# Mutational review of a nanobody against a Pseudomonas TatD family hydrolase

The target is a TatD family hydrolase from Pseudomonas, possibly a single domain of it. The binder is a 113-residue nanobody.

Target sequence: MLVDSHCHLDRLDLAQHDGSLDAALNAARGRGVGHFLCIGVSADNASAVKALAERYADVDCSVGIHPLDVKPGEMPPLDWLLKELDHPRVVAIGETGLDYHYEPEAAELQQASFRLHLEAASVTGKPVIIHTRGARRYIEPSA

Starting nanobody: DVQLVESGGGLVQPGGSLRLSCAASESLWLFILMAWYRQGPGEQRELVAVISRRMNPYYADSVKGRFTISRDNAKNMVYLLMSNLRPEDTAVYYCNRVSQEPWGQGTQVTVSS

A model of the two together, with the target as the first chain:
Amino acid sequence: MLVDSHCHLDRLDLAQHDGSLDAALNAARGRGVGHFLCIGVSADNASAVKALAERYADVDCSVGIHPLDVKPGEMPPLDWLLKELDHPRVVAIGETGLDYHYEPEAAELQQASFRLHLEAASVTGKPVIIHTRGARRYIEPSA
Amino acid sequence: DVQLVESGGGLVQPGGSLRLSCAASESLWLFILMAWYRQGPGEQRELVAVISRRMNPYYADSVKGRFTISRDNAKNMVYLLMSNLRPEDTAVYYCNRVSQEPWGQGTQVTVSS
Repeated sequence: MLVDSHCHLDRLDLAQHDGSLDAALNAARGRGVGHFLCIGVSADNASAVKALAERYADVDCSVGIHPLDVKPGEMPPLDWLLKELDHPRVVAIGETGLDYHYEPEAAELQQASFRLHLEAASVTGKPVIIHTRGARRYIEPSA
Repeated sequence: DVQLVESGGGLVQPGGSLRLSCAASESLWLFILMAWYRQGPGEQRELVAVISRRMNPYYADSVKGRFTISRDNAKNMVYLLMSNLRPEDTAVYYCNRVSQEPWGQGTQVTVSS
């Protein structure tokens, strides 16, 4: 059995499947995929990924704020995240983490968001889907 | 609908302690997360503490080290032990299932010399 553990079913280009998500999923099932994990990346898509998981028995989802989606003054509070996580089909927290490659000047905001997600993980016990890019890189000049 | 009834508030001097209680009309085993919130005069309701069914807690930075949340699933009770109280802790305190309607009436805590 194959598991698609990182997919964005709410963002699929359905033109290849006659505009039908059912057809796209059936094609993946025909290739041997037995379970899907649909990944949340923002407050805006949290209800969409939860709705997909409620619609399909072989779909679970995550809820979280991707580091590139964190904006000043728009970071949801912890109780929003905890409420979204209090759902049987939300099996993971994420996608969250740090991305200094594309938005290096947002480092403090990303770190605050990442800590918020880790706090949610500590209280809920749910696993975290972590994105890191450029956060551990420091290029020292060649001698 | 679960009914949540808060009690144990009162007037206390700075540095004092209070223990808040929340009685649930249904088994707490049904609820993964239970929380305490507070709302001061003219302020929005804010999250104070959360406790999971497995007894993992979260605390807001403003109350860490001073407040302790606990739950007794067998007795359907949630508690908030508040120590070293400050005037800034003055608020109506609410027990909830993490921002879910309906809210109870809350219990008033007033910290004043």

The site is mostly helical, with the target's hydrophobic Leu78, Leu82 and Val123 lying among Asp79, Lys83, Glu119 and Thr124. Numbering runs sequentially along each chain and follows no antibody scheme. All structures here are computed models of the complex, and all outcomes are predictions drawn from them, not measurements.

Trial 1. N56L replaces a CDR2 asparagine that rests against the target's Val123. Predicted affinity is essentially unchanged, so the starting design remains the running best. Leucine makes the same contact, which suggests that extra hydrophobicity has little to offer here.

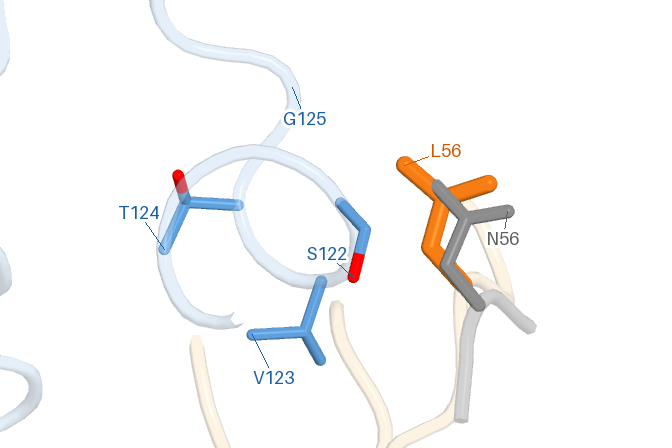
N56L is shown near target Val123 and Thr124, with the old side chain in gray, the new one in orange and target residues in blue. Only one of the repeated predictions is pictured each time, with dashes for its possible hydrogen bonds; the text goes by what most predictions agree on, which may be fewer bonds.

Trial 2. Y58R puts arginine in place of a CDR2 tyrosine that lies across the target's Leu78, Glu119 and Val123. The predicted effect is strongly negative, and the mutation is dropped. The model gives no reliable binding pose. Despite the nearby glutamate, a long cationic side chain may be poorly tolerated beside two hydrophobic residues.

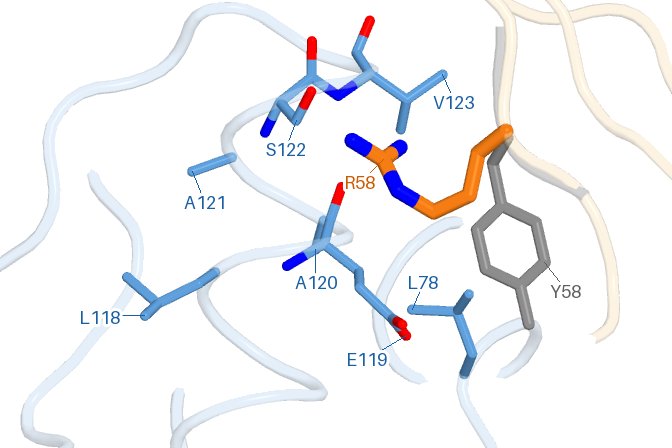
Y58R is overlaid on the earlier design's pose beside target Leu78, Glu119 and Val123.

Trial 3. V50Y changes a CDR2 valine in contact with the target's Leu82. It is expected to reduce affinity sharply, so valine stays. The nanobody can no longer be placed with confidence, perhaps because the ring needs more room than this spot offers.

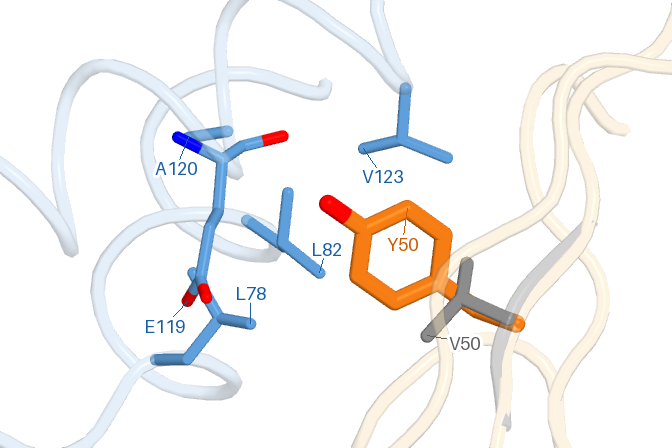
V50Y is overlaid on the earlier design's pose near target Leu78, Leu82 and Val123.

Trial 4. S52N alters the CDR2 serine that hydrogen-bonds to the backbone of the target's Val123. Predicted affinity is far lower, and serine is retained. No dependable pose emerges. A backbone partner has little freedom to move, so the longer amide probably cannot reproduce the hydroxyl's geometry.

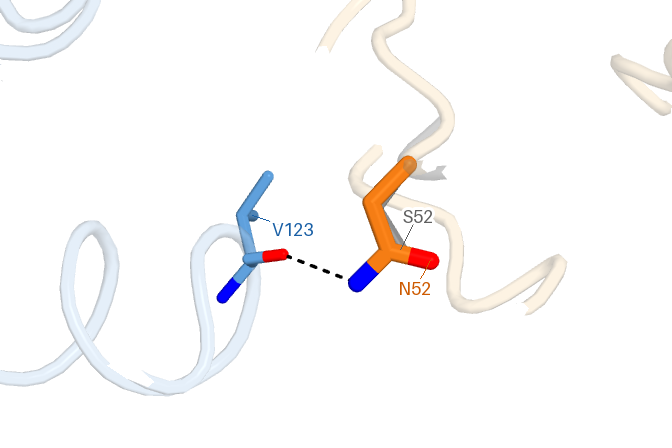
S52N is shown with target Val123.

Trial 5. Y58K returns to the CDR2 tyrosine over the target's Leu78, Glu119 and Val123. The predicted effect is large and negative, leaving the running best as it is. As with arginine, the pose is uncertain, which strengthens the inference that a long, positively charged side chain does not suit this position.

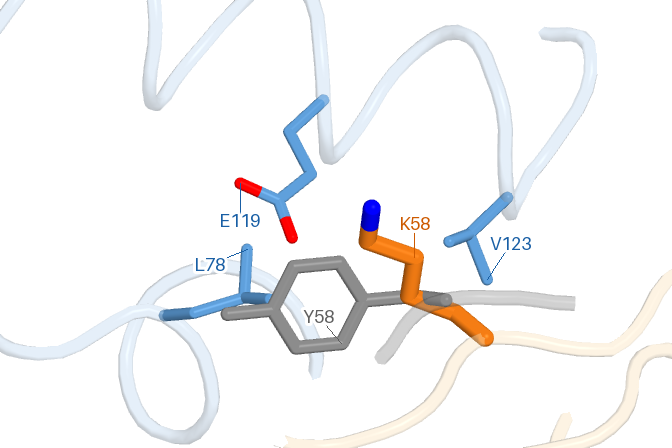
Y58K is shown with target Leu78, Glu119 and Val123.

Trial 6. S52D substitutes aspartate for the CDR2 serine bonded to the target's Val123 backbone. This is expected to reduce affinity greatly and is not kept. The model settles on no trustworthy arrangement. Aspartate is larger than serine and cannot ordinarily donate a side-chain hydrogen bond, and burying its charge may add a further cost.

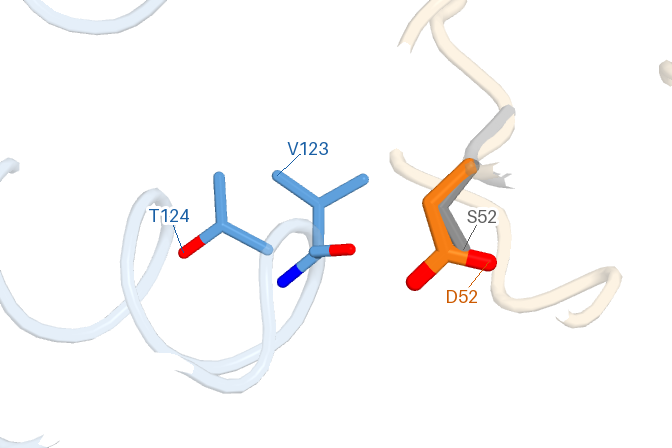
S52D is overlaid on the earlier design's pose beside target Val123 and Thr124.

Trial 7. V50I adds one carbon to the CDR2 valine touching the target's Leu82. Predicted affinity is much lower, and valine stays. There is no reliable pose to inspect, but together with V50Y this suggests a space too tight for even modest enlargement.

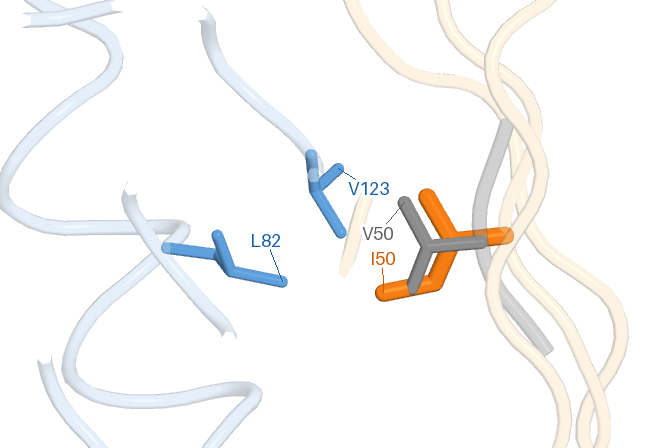
V50I is shown with target Leu82 and Val123.

Trial 8. Q100R replaces a CDR3 glutamine that leans on the target's Lys83. Predicted affinity is higher, and this becomes the running best. Arginine keeps that contact, hydrogen-bonds to the Lys83 backbone, and lies against the target's Asp86, forming a salt bridge. Its reach and positive charge probably account for the gain.

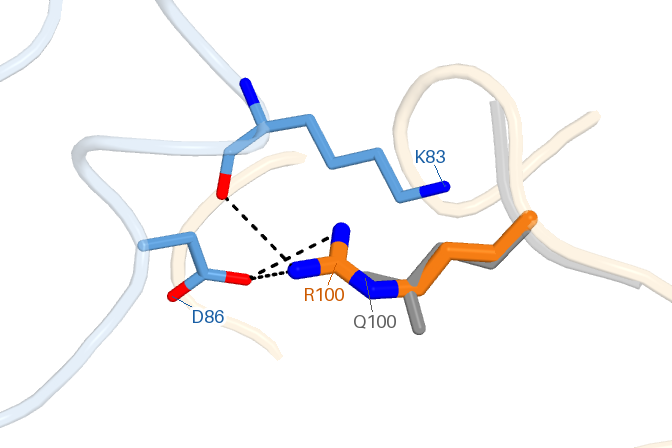
Q100R is shown with target Lys83 and Asp86.

Trial 9. V98Q puts an amide in place of a CDR3 valine that contacts the target's Asp79, Leu82 and Lys83. The predicted effect is negative, so the mutation is set aside. Glutamine still touches Leu82 and Lys83, and both it and the binder's framework Tyr37 gain hydrogen bonds to Asp79. Those bonds may not repay the cost of stripping water from a polar side chain.

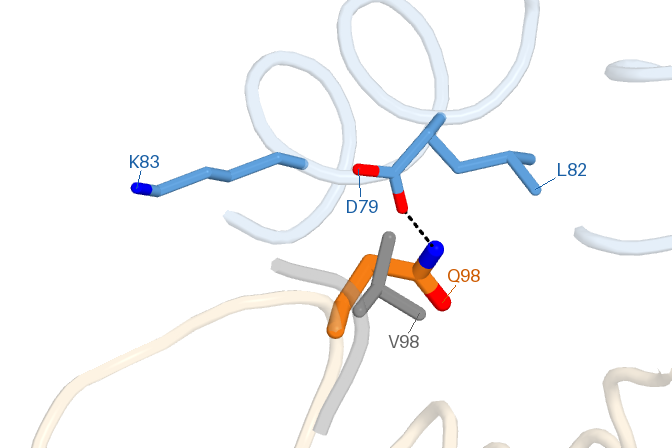
V98Q is shown with target Asp79, Leu82 and Lys83.

Trial 10. S99K changes a CDR3 serine that has a backbone hydrogen bond to the target's Lys83. It is expected to enhance affinity and joins Q100R in the running best. Lysine preserves that bond and settles against the target's Asp79, which also gains a hydrogen bond from the binder's Tyr37. The binder's Val98 loses contact with target Leu82, and its Arg100 loses packing against Asp86 while keeping the salt bridge. Positive charge near Asp79 plausibly helps, although no salt bridge is modelled there.

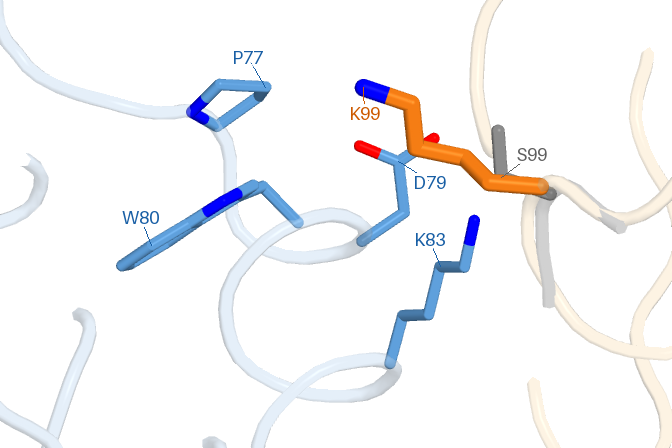
S99K is shown with target Asp79, Trp80 and Lys83.

Trial 11. I32F enlarges a CDR1 isoleucine that only grazes the target's Asp86. The predicted effect is positive, and the mutation is carried forward. Phenylalanine sits against both Asp86 and Thr124 of the target, so the ring appears to fill space that isoleucine leaves open.

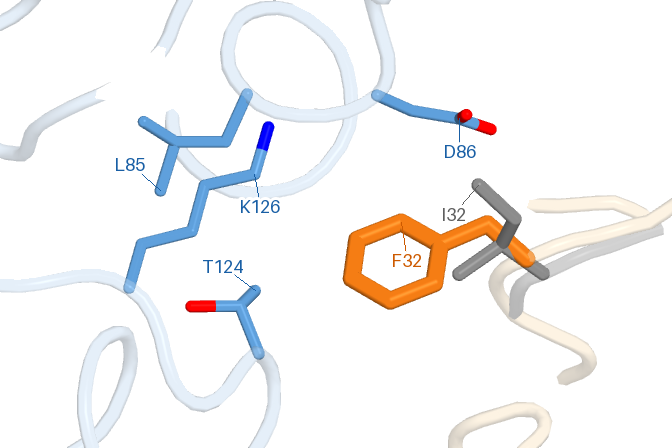
I32F is shown with target Leu85, Asp86, Thr124 and Lys126.

Trial 12. V98I lengthens the CDR3 valine, which now touches the target's Asp79 and Lys83. Predicted affinity is about level, and valine is kept. Isoleucine meets the same two residues, so the extra carbon seems to fit without adding anything useful.

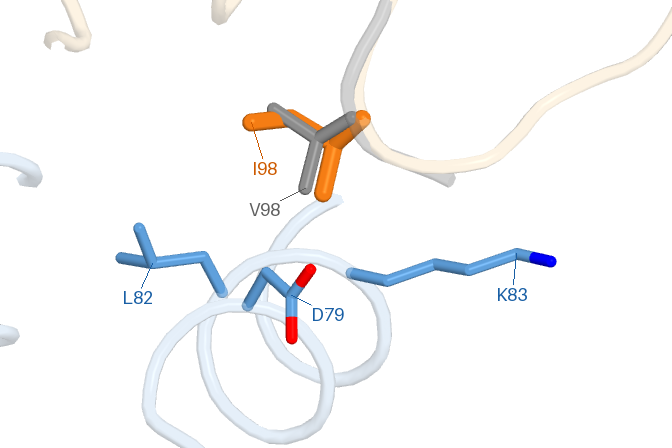
V98I is shown with target Asp79, Leu82 and Lys83.

Trial 13. R100G removes the CDR3 side chain that lies along the target's Lys83 and pairs with its Asp86. Predicted affinity is lower, so arginine stays. Glycine makes no lasting contact. The binder's Lys99 trades its backbone bond to Lys83 for packing, its Tyr37 stops packing against target Asp79, and its Val98 regains target Leu82. The lost salt bridge is the likeliest cause, perhaps compounded by a more flexible loop.

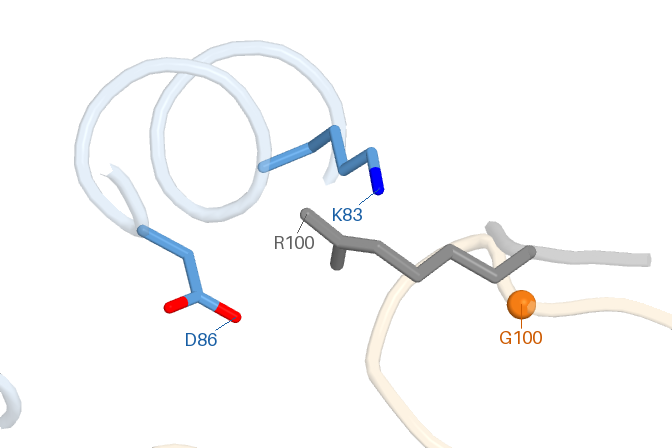
R100G is shown with target Lys83 and Asp86.

Trial 14. S52F places a ring at the CDR2 serine that touches the target's Val123 and bonds to its backbone. The mutation is expected to reduce affinity severely and is discarded. No credible pose remains. With amide, acidic and aromatic replacements faring alike, this position seems to need serine's small size, its hydroxyl, or both.

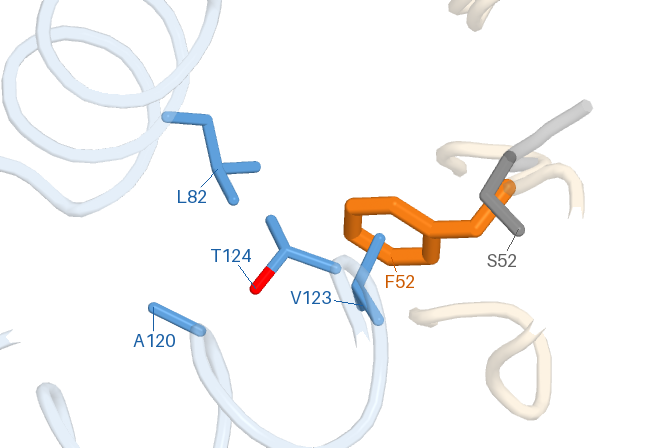
S52F is overlaid on the earlier design's pose near target Leu82, Val123 and Thr124.

Trial 15. Y58G strips away the CDR2 ring covering the target's Leu78, Glu119 and Val123. The predicted effect is roughly neutral, and the running best keeps tyrosine. Glycine only brushes Glu119 and Val123, while the binder's Val50 gains contact with Val123. The ring therefore looks dispensable, and the arginine and lysine results more likely reflect what those residues introduce. That comparison is imperfect, because this variant also carries three accepted mutations.

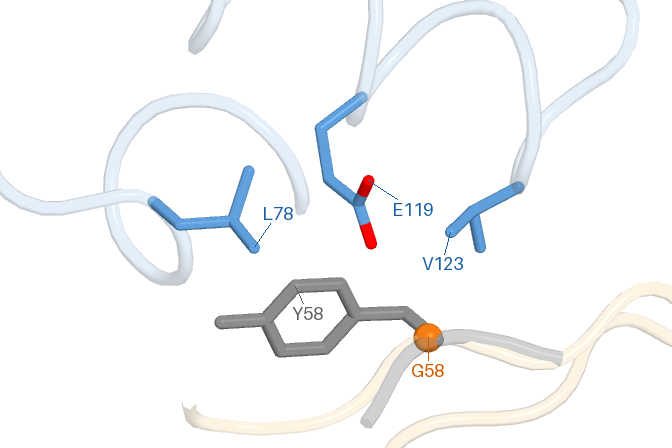
Y58G is shown with target Leu78, Glu119 and Val123.

The best design overall combines I32F, S99K and Q100R. Its predicted affinity is far higher than that of the starting design, and its interface is modelled with confidence.

Final nanobody: DVQLVESGGGLVQPGGSLRLSCAASESLWLFFLMAWYRQGPGEQRELVAVISRRMNPYYADSVKGRFTISRDNAKNMVYLLMSNLRPEDTAVYYCNRVKREPWGQGTQVTVSS

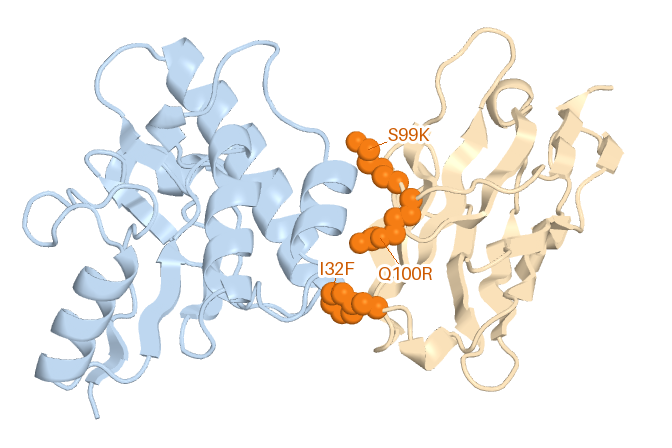
The final complex is shown with the target in pale blue, the binder in pale orange and the side chains that differ from the start as orange spheres.

The predictions favor a binder that keeps a close fit over the target's Leu82 and Val123 and builds contacts around its acidic Asp79 and Asp86. On the binder, Leu33 and Val50 cover that leucine, Ser52 bonds to the valine's backbone, and Tyr37 bonds to Asp79, though Leu33 and Tyr37 are untested by mutation. The predicted gains come from an aromatic ring at binder position 32, lysine at 99 beside target Asp79, and arginine at 100 reaching target Asp86.

Binder position 98 does better with valine or isoleucine than with glutamine, 56 accepts asparagine or leucine, and 58 accepts tyrosine or glycine. The predictions argue against removing the side chain at 100, and most strongly against larger residues at 50 or 52 and long cationic ones at 58.